# Designing a minibinder for a TIGR02301 family protein

How can a small protein cover a greasy surface while accommodating the charges around it? This site on a TIGR02301 family protein from Limoniibacter endophyticus is mostly helical, with nonpolar side chains and glycines lying among glutamates, lysines and arginines.

Target, possibly a single domain: MRALLCAGLLAPLPVHAQVPYEKELLRLAEILGSLHYLRNLCGEEGGIWRNEMQKLIEIEKPDEAHRSRMIANFNRGYRSYGELYRQCTPMAVQVIERYTEEGGKIAETMSGRYGP

Starting minibinder: MSRRARRYLQIYIFLRFLQAAGGNNPELRRLLRRARQLLSRLIDNVKDGDEDDEDDEEELREVIRLIRRIRRMRSEEESEEEEERRRRRRRRRR

Co-folded model of the target and the binder:
């Protein structure tokens, strides 16, 4: 049943299992890709979010297989909205807001929380 | 790379998300620039081997204070925007 008892609740402890950390990194990479597309669609110039992806890889130094999955997720995020949003609509702005908040929560978790 | 440097760089990525959430607010932009400047010094100190645990910890606390202030300002802006939308809907209740 819940085999998880890790009481440790868990602040997801990066035991050796890389699943929680890898999962967060893969999702963050995907979010960076979607923001790269959607924010450019809505008028932001440049490659700000692609540059953040490059920094994330430089910081985390994943092995080759993990790096490839992170890049694949970035590219998937970048392409996910290409057919749904070809113009900056209010709904595209809502997706940007959600991903900005989710990405921020993941990044905050990775860096340590900022206290109560 | 040291654990401390990794943490500083991860905070730097988080500051990018805070900047994105703040939009075009000039005061939020100034606070974010300040936070990024302090964080860049912390990162440089680690790279140069000039770490001073007490001074670095105080500077990190200032970065964290800036982050909390930025988050409060943004939350207040969102609340004001949501309340304004509700007022417009109520005034148009046909």

All structures and outcomes here are computed, and none has been tested experimentally. Each design changes the template, the best binder so far, and is compared with it. Changes lie in the binder's first helix unless placed elsewhere.

## Design 1

What happens with F14->H and F17->I?

Prediction: Binding is greatly diminished. In the template, F14 covers target G104, A107, E108 and Y114, while F17 fills a pocket of target L28, L32, L35, W49, T100, G103 and G104. The variant has no reliable pose. Polar histidine and shorter isoleucine may cover these surfaces poorly.

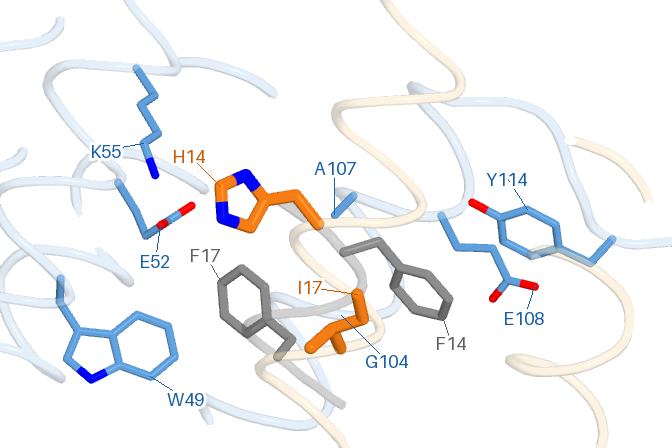
F17->I and F14->H laid onto the template's pose near target W49, G104 and Y114, with old side chains gray, new ones orange and target residues blue. In every panel, a dashed line is a polar contact in that particular model; only those that persist from model to model count as bonds in the text.

## Design 2

How do I13->Y and A20->Q fare?

Prediction: A much weaker binder is expected. I13 normally rests against target L56 and I59, and A20 against target W49. No dependable placement emerges, perhaps because larger, more polar side chains crowd these nonpolar contacts.

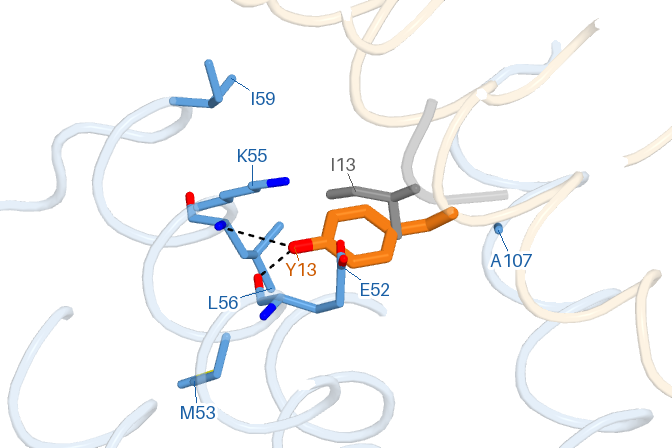
I13->Y near target L56 and I59.

## Design 3

What follows from R6->L and A21->R?

Prediction: The effect is negative. R6 lies against target I59 and forms a salt bridge with target E60; leucine only grazes them. Binder Q10 also loses its hydrogen bond to that glutamate. R21 reaches target T100 and E101, apparently without compensating.

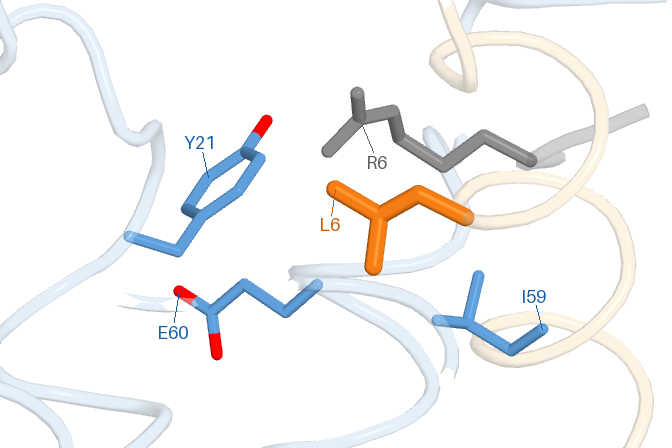
R6->L beside target I59 and E60.

## Design 4

What do F14->M and F17->M do?

Prediction: The calculation disfavors them. M14 gives up target A107 and Y114. M17 still touches target W49 but misses the pocket's leucines, suggesting that a flexible chain fills this space less well than a ring.

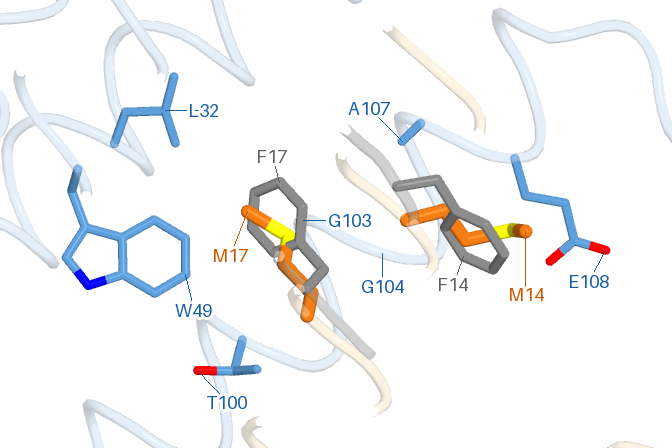
F17->M and F14->M among target L32, W49, G104 and E108.

## Design 5

How does the binder respond to R71->K and S79->E in helix 3, with R91->G in a loop?

Prediction: A stronger binder is expected. K71 preserves arginine's salt bridge with target E108, and positions 79 and 91 make no lasting target contact before or after. The contacts do not explain the gain. All three changes enter the template.

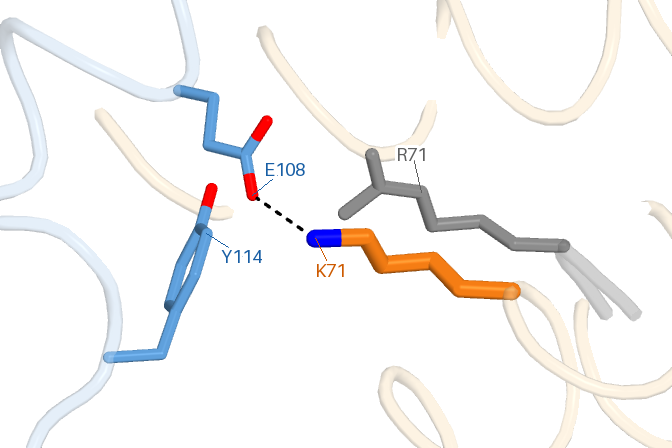
R71->K near target E108 and Y114.

## Design 6

What comes of R16->Y and A20->Y, plus I67->L in helix 3?

Prediction: The set is very damaging, and the pose becomes uncertain. R16 lies along target I48 and W49 and pairs with target E52, while I67 touches target Y114. Tyrosine cannot form that salt bridge, and the added rings may crowd the tryptophan.

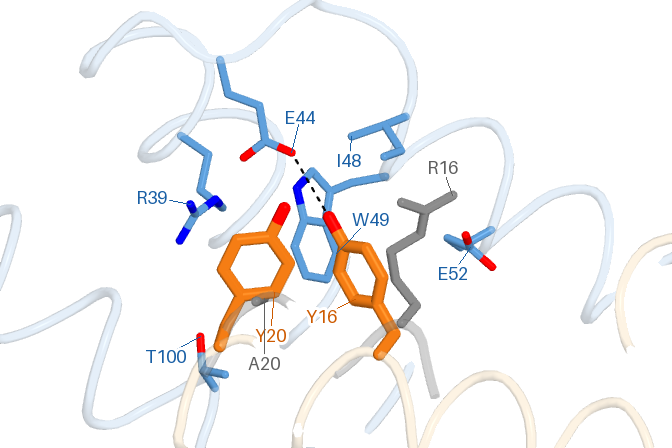
R16->Y and A20->Y around target I48, W49 and E52.

## Design 7

What is the effect of Q10->E and I13->L?

Prediction: It is strongly negative. Q10's hydrogen bond to target E60 gives way to neighboring negative charges, which probably repel. L13 contacts target L28 and E52 in place of L56 and I59. Binder F14, I67 and R68 also lose hold of target Y114.

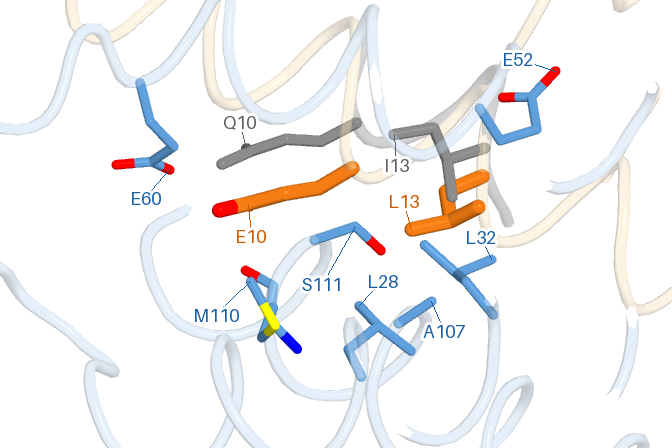
Q10->E and I13->L near target L28, E52 and E60.

## Design 8

What about Q10->N, with I67->T and R68->H in helix 3?

Prediction: Binding falls sharply. N10 touches target M110, S111 and Y114 but makes no hydrogen bond to target E60. T67 loses isoleucine's packing on target Y114, and H68 loses arginine's hydrogen bond to that residue's backbone. The shorter side chains may loosen helix 3's grip.

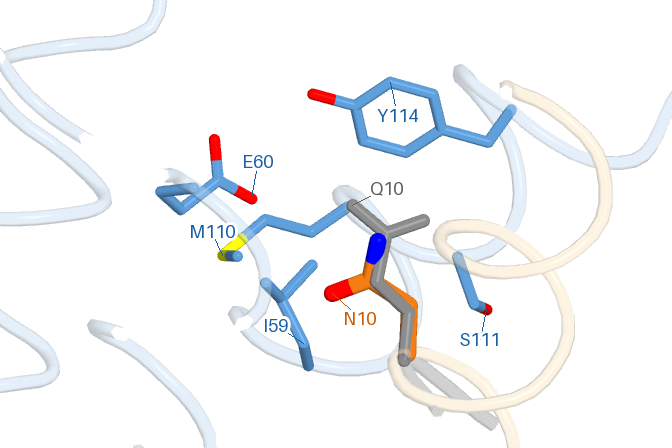
Q10->N near target E60, M110, S111 and Y114.

## Design 9

Where do I13->K, F14->I and A20->Y lead?

Prediction: They are heavily disfavored, with no trustworthy pose. Lysine brings charge to where I13 meets target L56 and I59, and tyrosine adds bulk beside target W49. Either could be costly; the share of I14, which replaces the ring over target A107, is unknown.

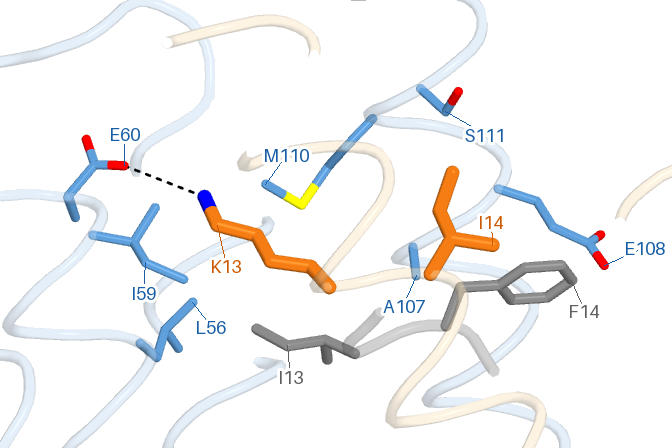
F14->I and I13->K near target L56, I59 and A107.

## Design 10

How do F14->Y, R16->M and F17->V perform?

Prediction: The binder is expected to be far weaker, and its placement is unresolved. Y14 adds a hydroxyl to the ring over target A107, methionine cannot pair with target E52, and valine is probably too short for F17's pocket.

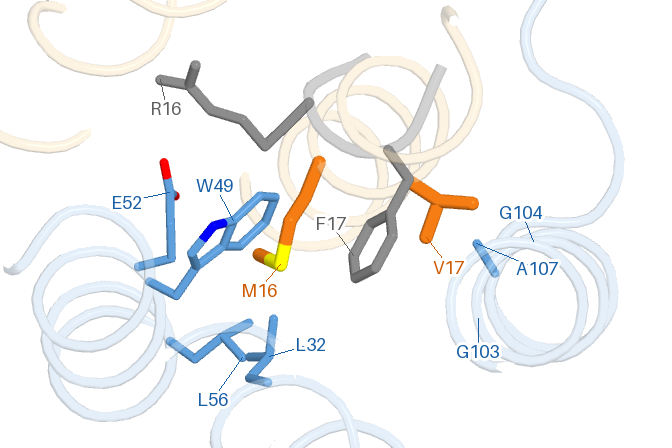
F17->V and R16->M near target L32, W49 and E52.

## Design 11

What results from Y12->F, R16->E and F17->W?

Prediction: Binding is diminished. Position 12 still just brushes target K55. W17 keeps the pocket contacts and adds target I31 and A107. E16 pairs with target K55, but faces the like charge of target E52 and loses arginine's packing. Binder F14, I64 and I67 leave target Y114. The reversed charge is a plausible cause, though tryptophan's bulk could contribute.

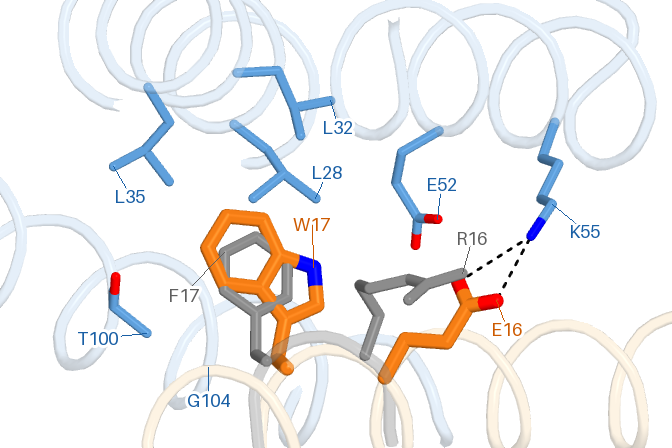
F17->W and R16->E near target L28, L32, E52 and K55.

## Design 12

What happens with R6->M and R7->E?

Prediction: A large negative effect. M6 touches target E60 instead of I59. R7 only skims target S111 and Y114, whereas E7 forms a salt bridge with target R113. Hydrogen bonds from binder Q10 and R68 disappear, so the new pairing may come at its neighbors' expense.

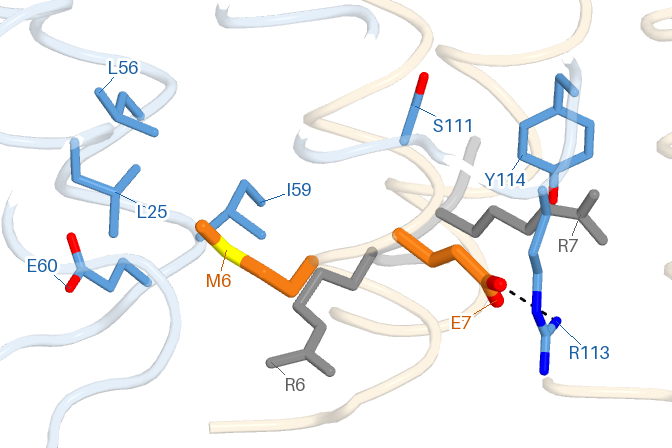
R6->M and R7->E near target I59, E60 and R113.

## Design 13

How do R7->K, I11->S and F14->M fare?

Prediction: They are highly damaging. K7 settles against target Y114, while S11 trades isoleucine's packing there for a hydrogen bond to target S111. M14 retains only target A107 and E108. Binder Q10, I67 and R68 lose interactions too, and the new polar contact seems a poor exchange.

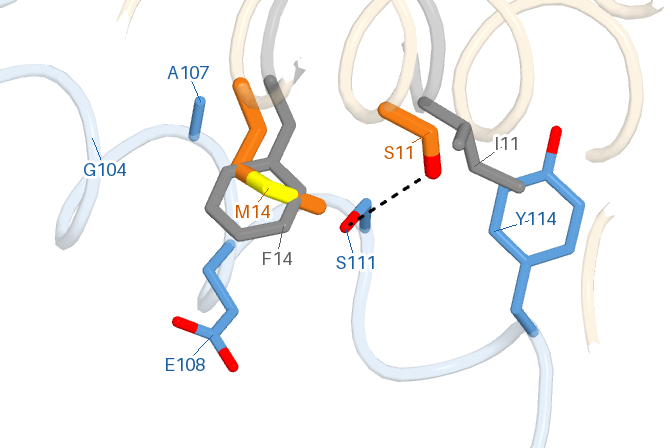
F14->M and I11->S near target A107, S111 and Y114.

## Design 14

What do Q10->L and Y12->M bring?

Prediction: They boost binding. L10 gives up the hydrogen bond to target E60 but nestles against target I59, M110 and S111. M12 loses tyrosine's glancing contact with target K55. Leucine's nonpolar fit is the likelier cause, although the changes are not tested separately. Binder F14, I64 and I67 leave target Y114, so those contacts appear dispensable. Both changes join the template.

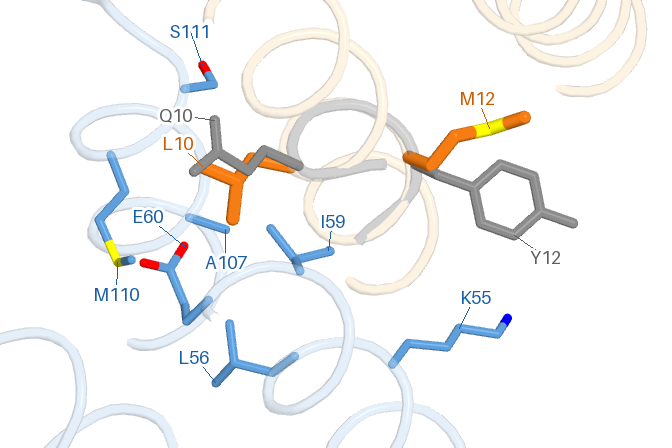
Q10->L and Y12->M near target K55, I59, M110 and S111.

## Design 15

What follows from L9->M, M12->F and I13->P?

Prediction: A weaker binder is expected. M9 keeps leucine's contact with target I59, and position 12 stays clear of the target. P13 loses target L56 and I59, merely grazing target E52 and A107. Proline lacks a backbone NH and may also distort the helix.

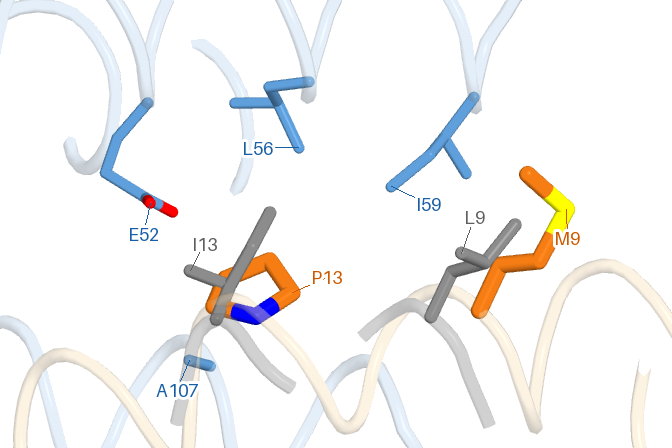
I13->P and L9->M near target L56 and I59.

## Design 16

What is the effect of I13->Y, F14->Y and R16->F?

Prediction: The calculation strongly disfavors them. The binder adopts a different pose: F16 leaves the salt bridge with target E52 behind and occupies F17's pocket. Y13 takes F14's place on target G104, A107 and E108, and Y14 has no stable contact. Filling the pocket is apparently insufficient when the surrounding contacts are rearranged.

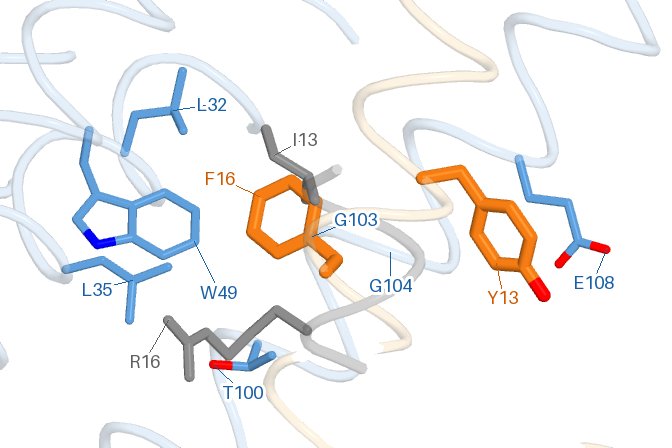
R16->F and I13->Y, with the old binder laid onto the new pose, near target L32, W49 and G104.

## Design 17

What about I11->L and F14->V, with R85->E in helix 3?

Prediction: The combination is advantageous. L11 rests on target S111, which isoleucine only skims. V14 keeps target A107 and E108 but releases G104, and position 85 remains away from the target. Binder R6 exchanges its salt bridge with target E60 for a hydrogen bond to the backbone of target I59. Compact valine may let the helix seat better, but no change can be credited alone. The template takes all three.

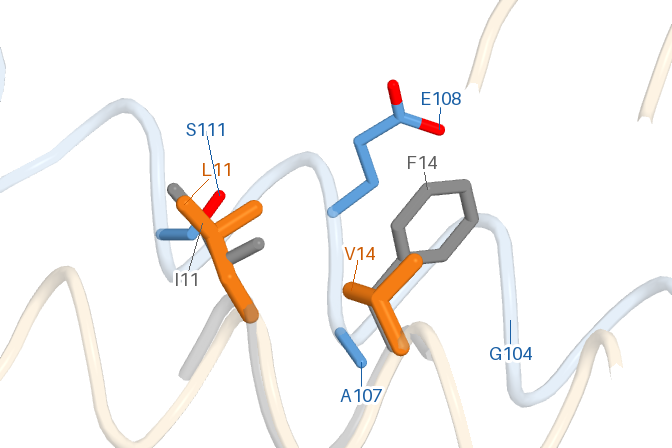
F14->V and I11->L near target A107, E108 and S111.

## Design 18

How does the binder respond to L11->Y, F17->R and A20->E?

Prediction: Binding drops steeply, and no convincing pose remains. Tyrosine enlarges the side chain that meets target S111. Arginine brings charge to the leucine-lined pocket, and glutamate to the contact with target W49. Burying either charge would probably be expensive.

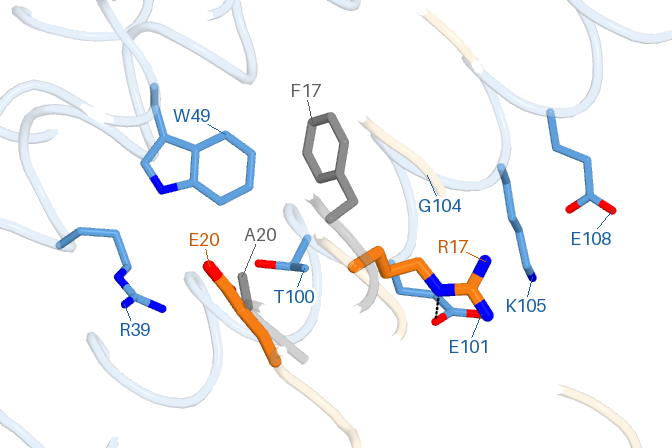
F17->R and A20->E near target W49, T100 and G104.

## Design 19

What comes of R3->I, R7->W and R16->Y?

Prediction: The effect is strongly negative. The pose shifts, and I3 loses arginine's hydrogen bonds to the backbone of target R113 and G115. W7 keeps target Y114 and G115 and adds P116. Y16 hydrogen-bonds to target W49 but abandons target E52, while binder R6 leaves target I59. The added aromatic contacts seem not to repay these losses.

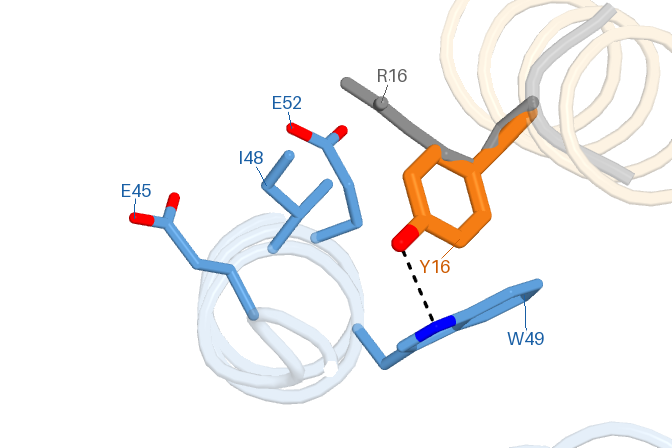
R16->Y near target I48, W49 and E52.

## The resulting binder

Design 17 is the best overall and is predicted to bind far better than the start, with a confidently modelled interface. It carries Q10->L, I11->L, Y12->M, F14->V, R71->K, S79->E, R85->E and R91->G.

Final sequence: MSRRARRYLLLMIVLRFLQAAGGNNPELRRLLRRARQLLSRLIDNVKDGDEDDEDDEEELREVIRLIRRIKRMRSEEEEEEEEEERRRRRGRRR

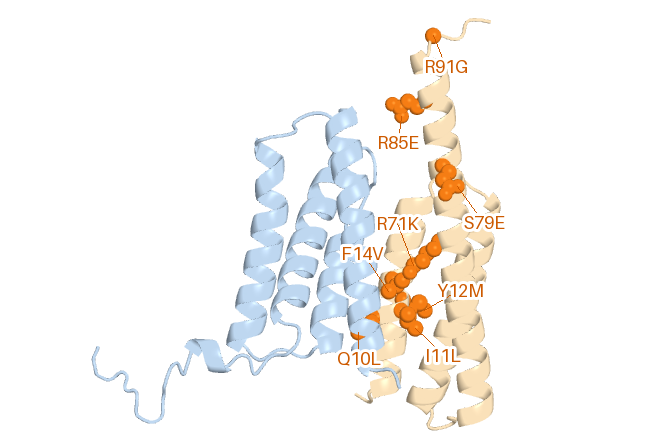
The final complex, with the target pale blue, the binder pale orange and side chains that differ from the start as orange spheres.

## What this target wants

The predictions favor a first helix with a nonpolar face. F17 fills the pocket beside target L28, L32, L35 and W49, and small A20 lies against that tryptophan. L9, L10 and I13 cover the patch around target L56, I59 and M110. L11 meets target S111, and position 14 needs no ring, since valine serves over target A107 and E108.

Around this face, the favored design has positive side chains. R16 pairs with target E52, and K71 with target E108. R3 and R6 hydrogen-bond to the target's backbone, and R7 lies against target Y114.

The calculations disfavor designs that put smaller or charged residues at binder position 17, enlarge A20, replace I13 or R16, or place an acid at position 10 beside target E60. Because changes are always tried in groups, these preferences remain inferences about each position.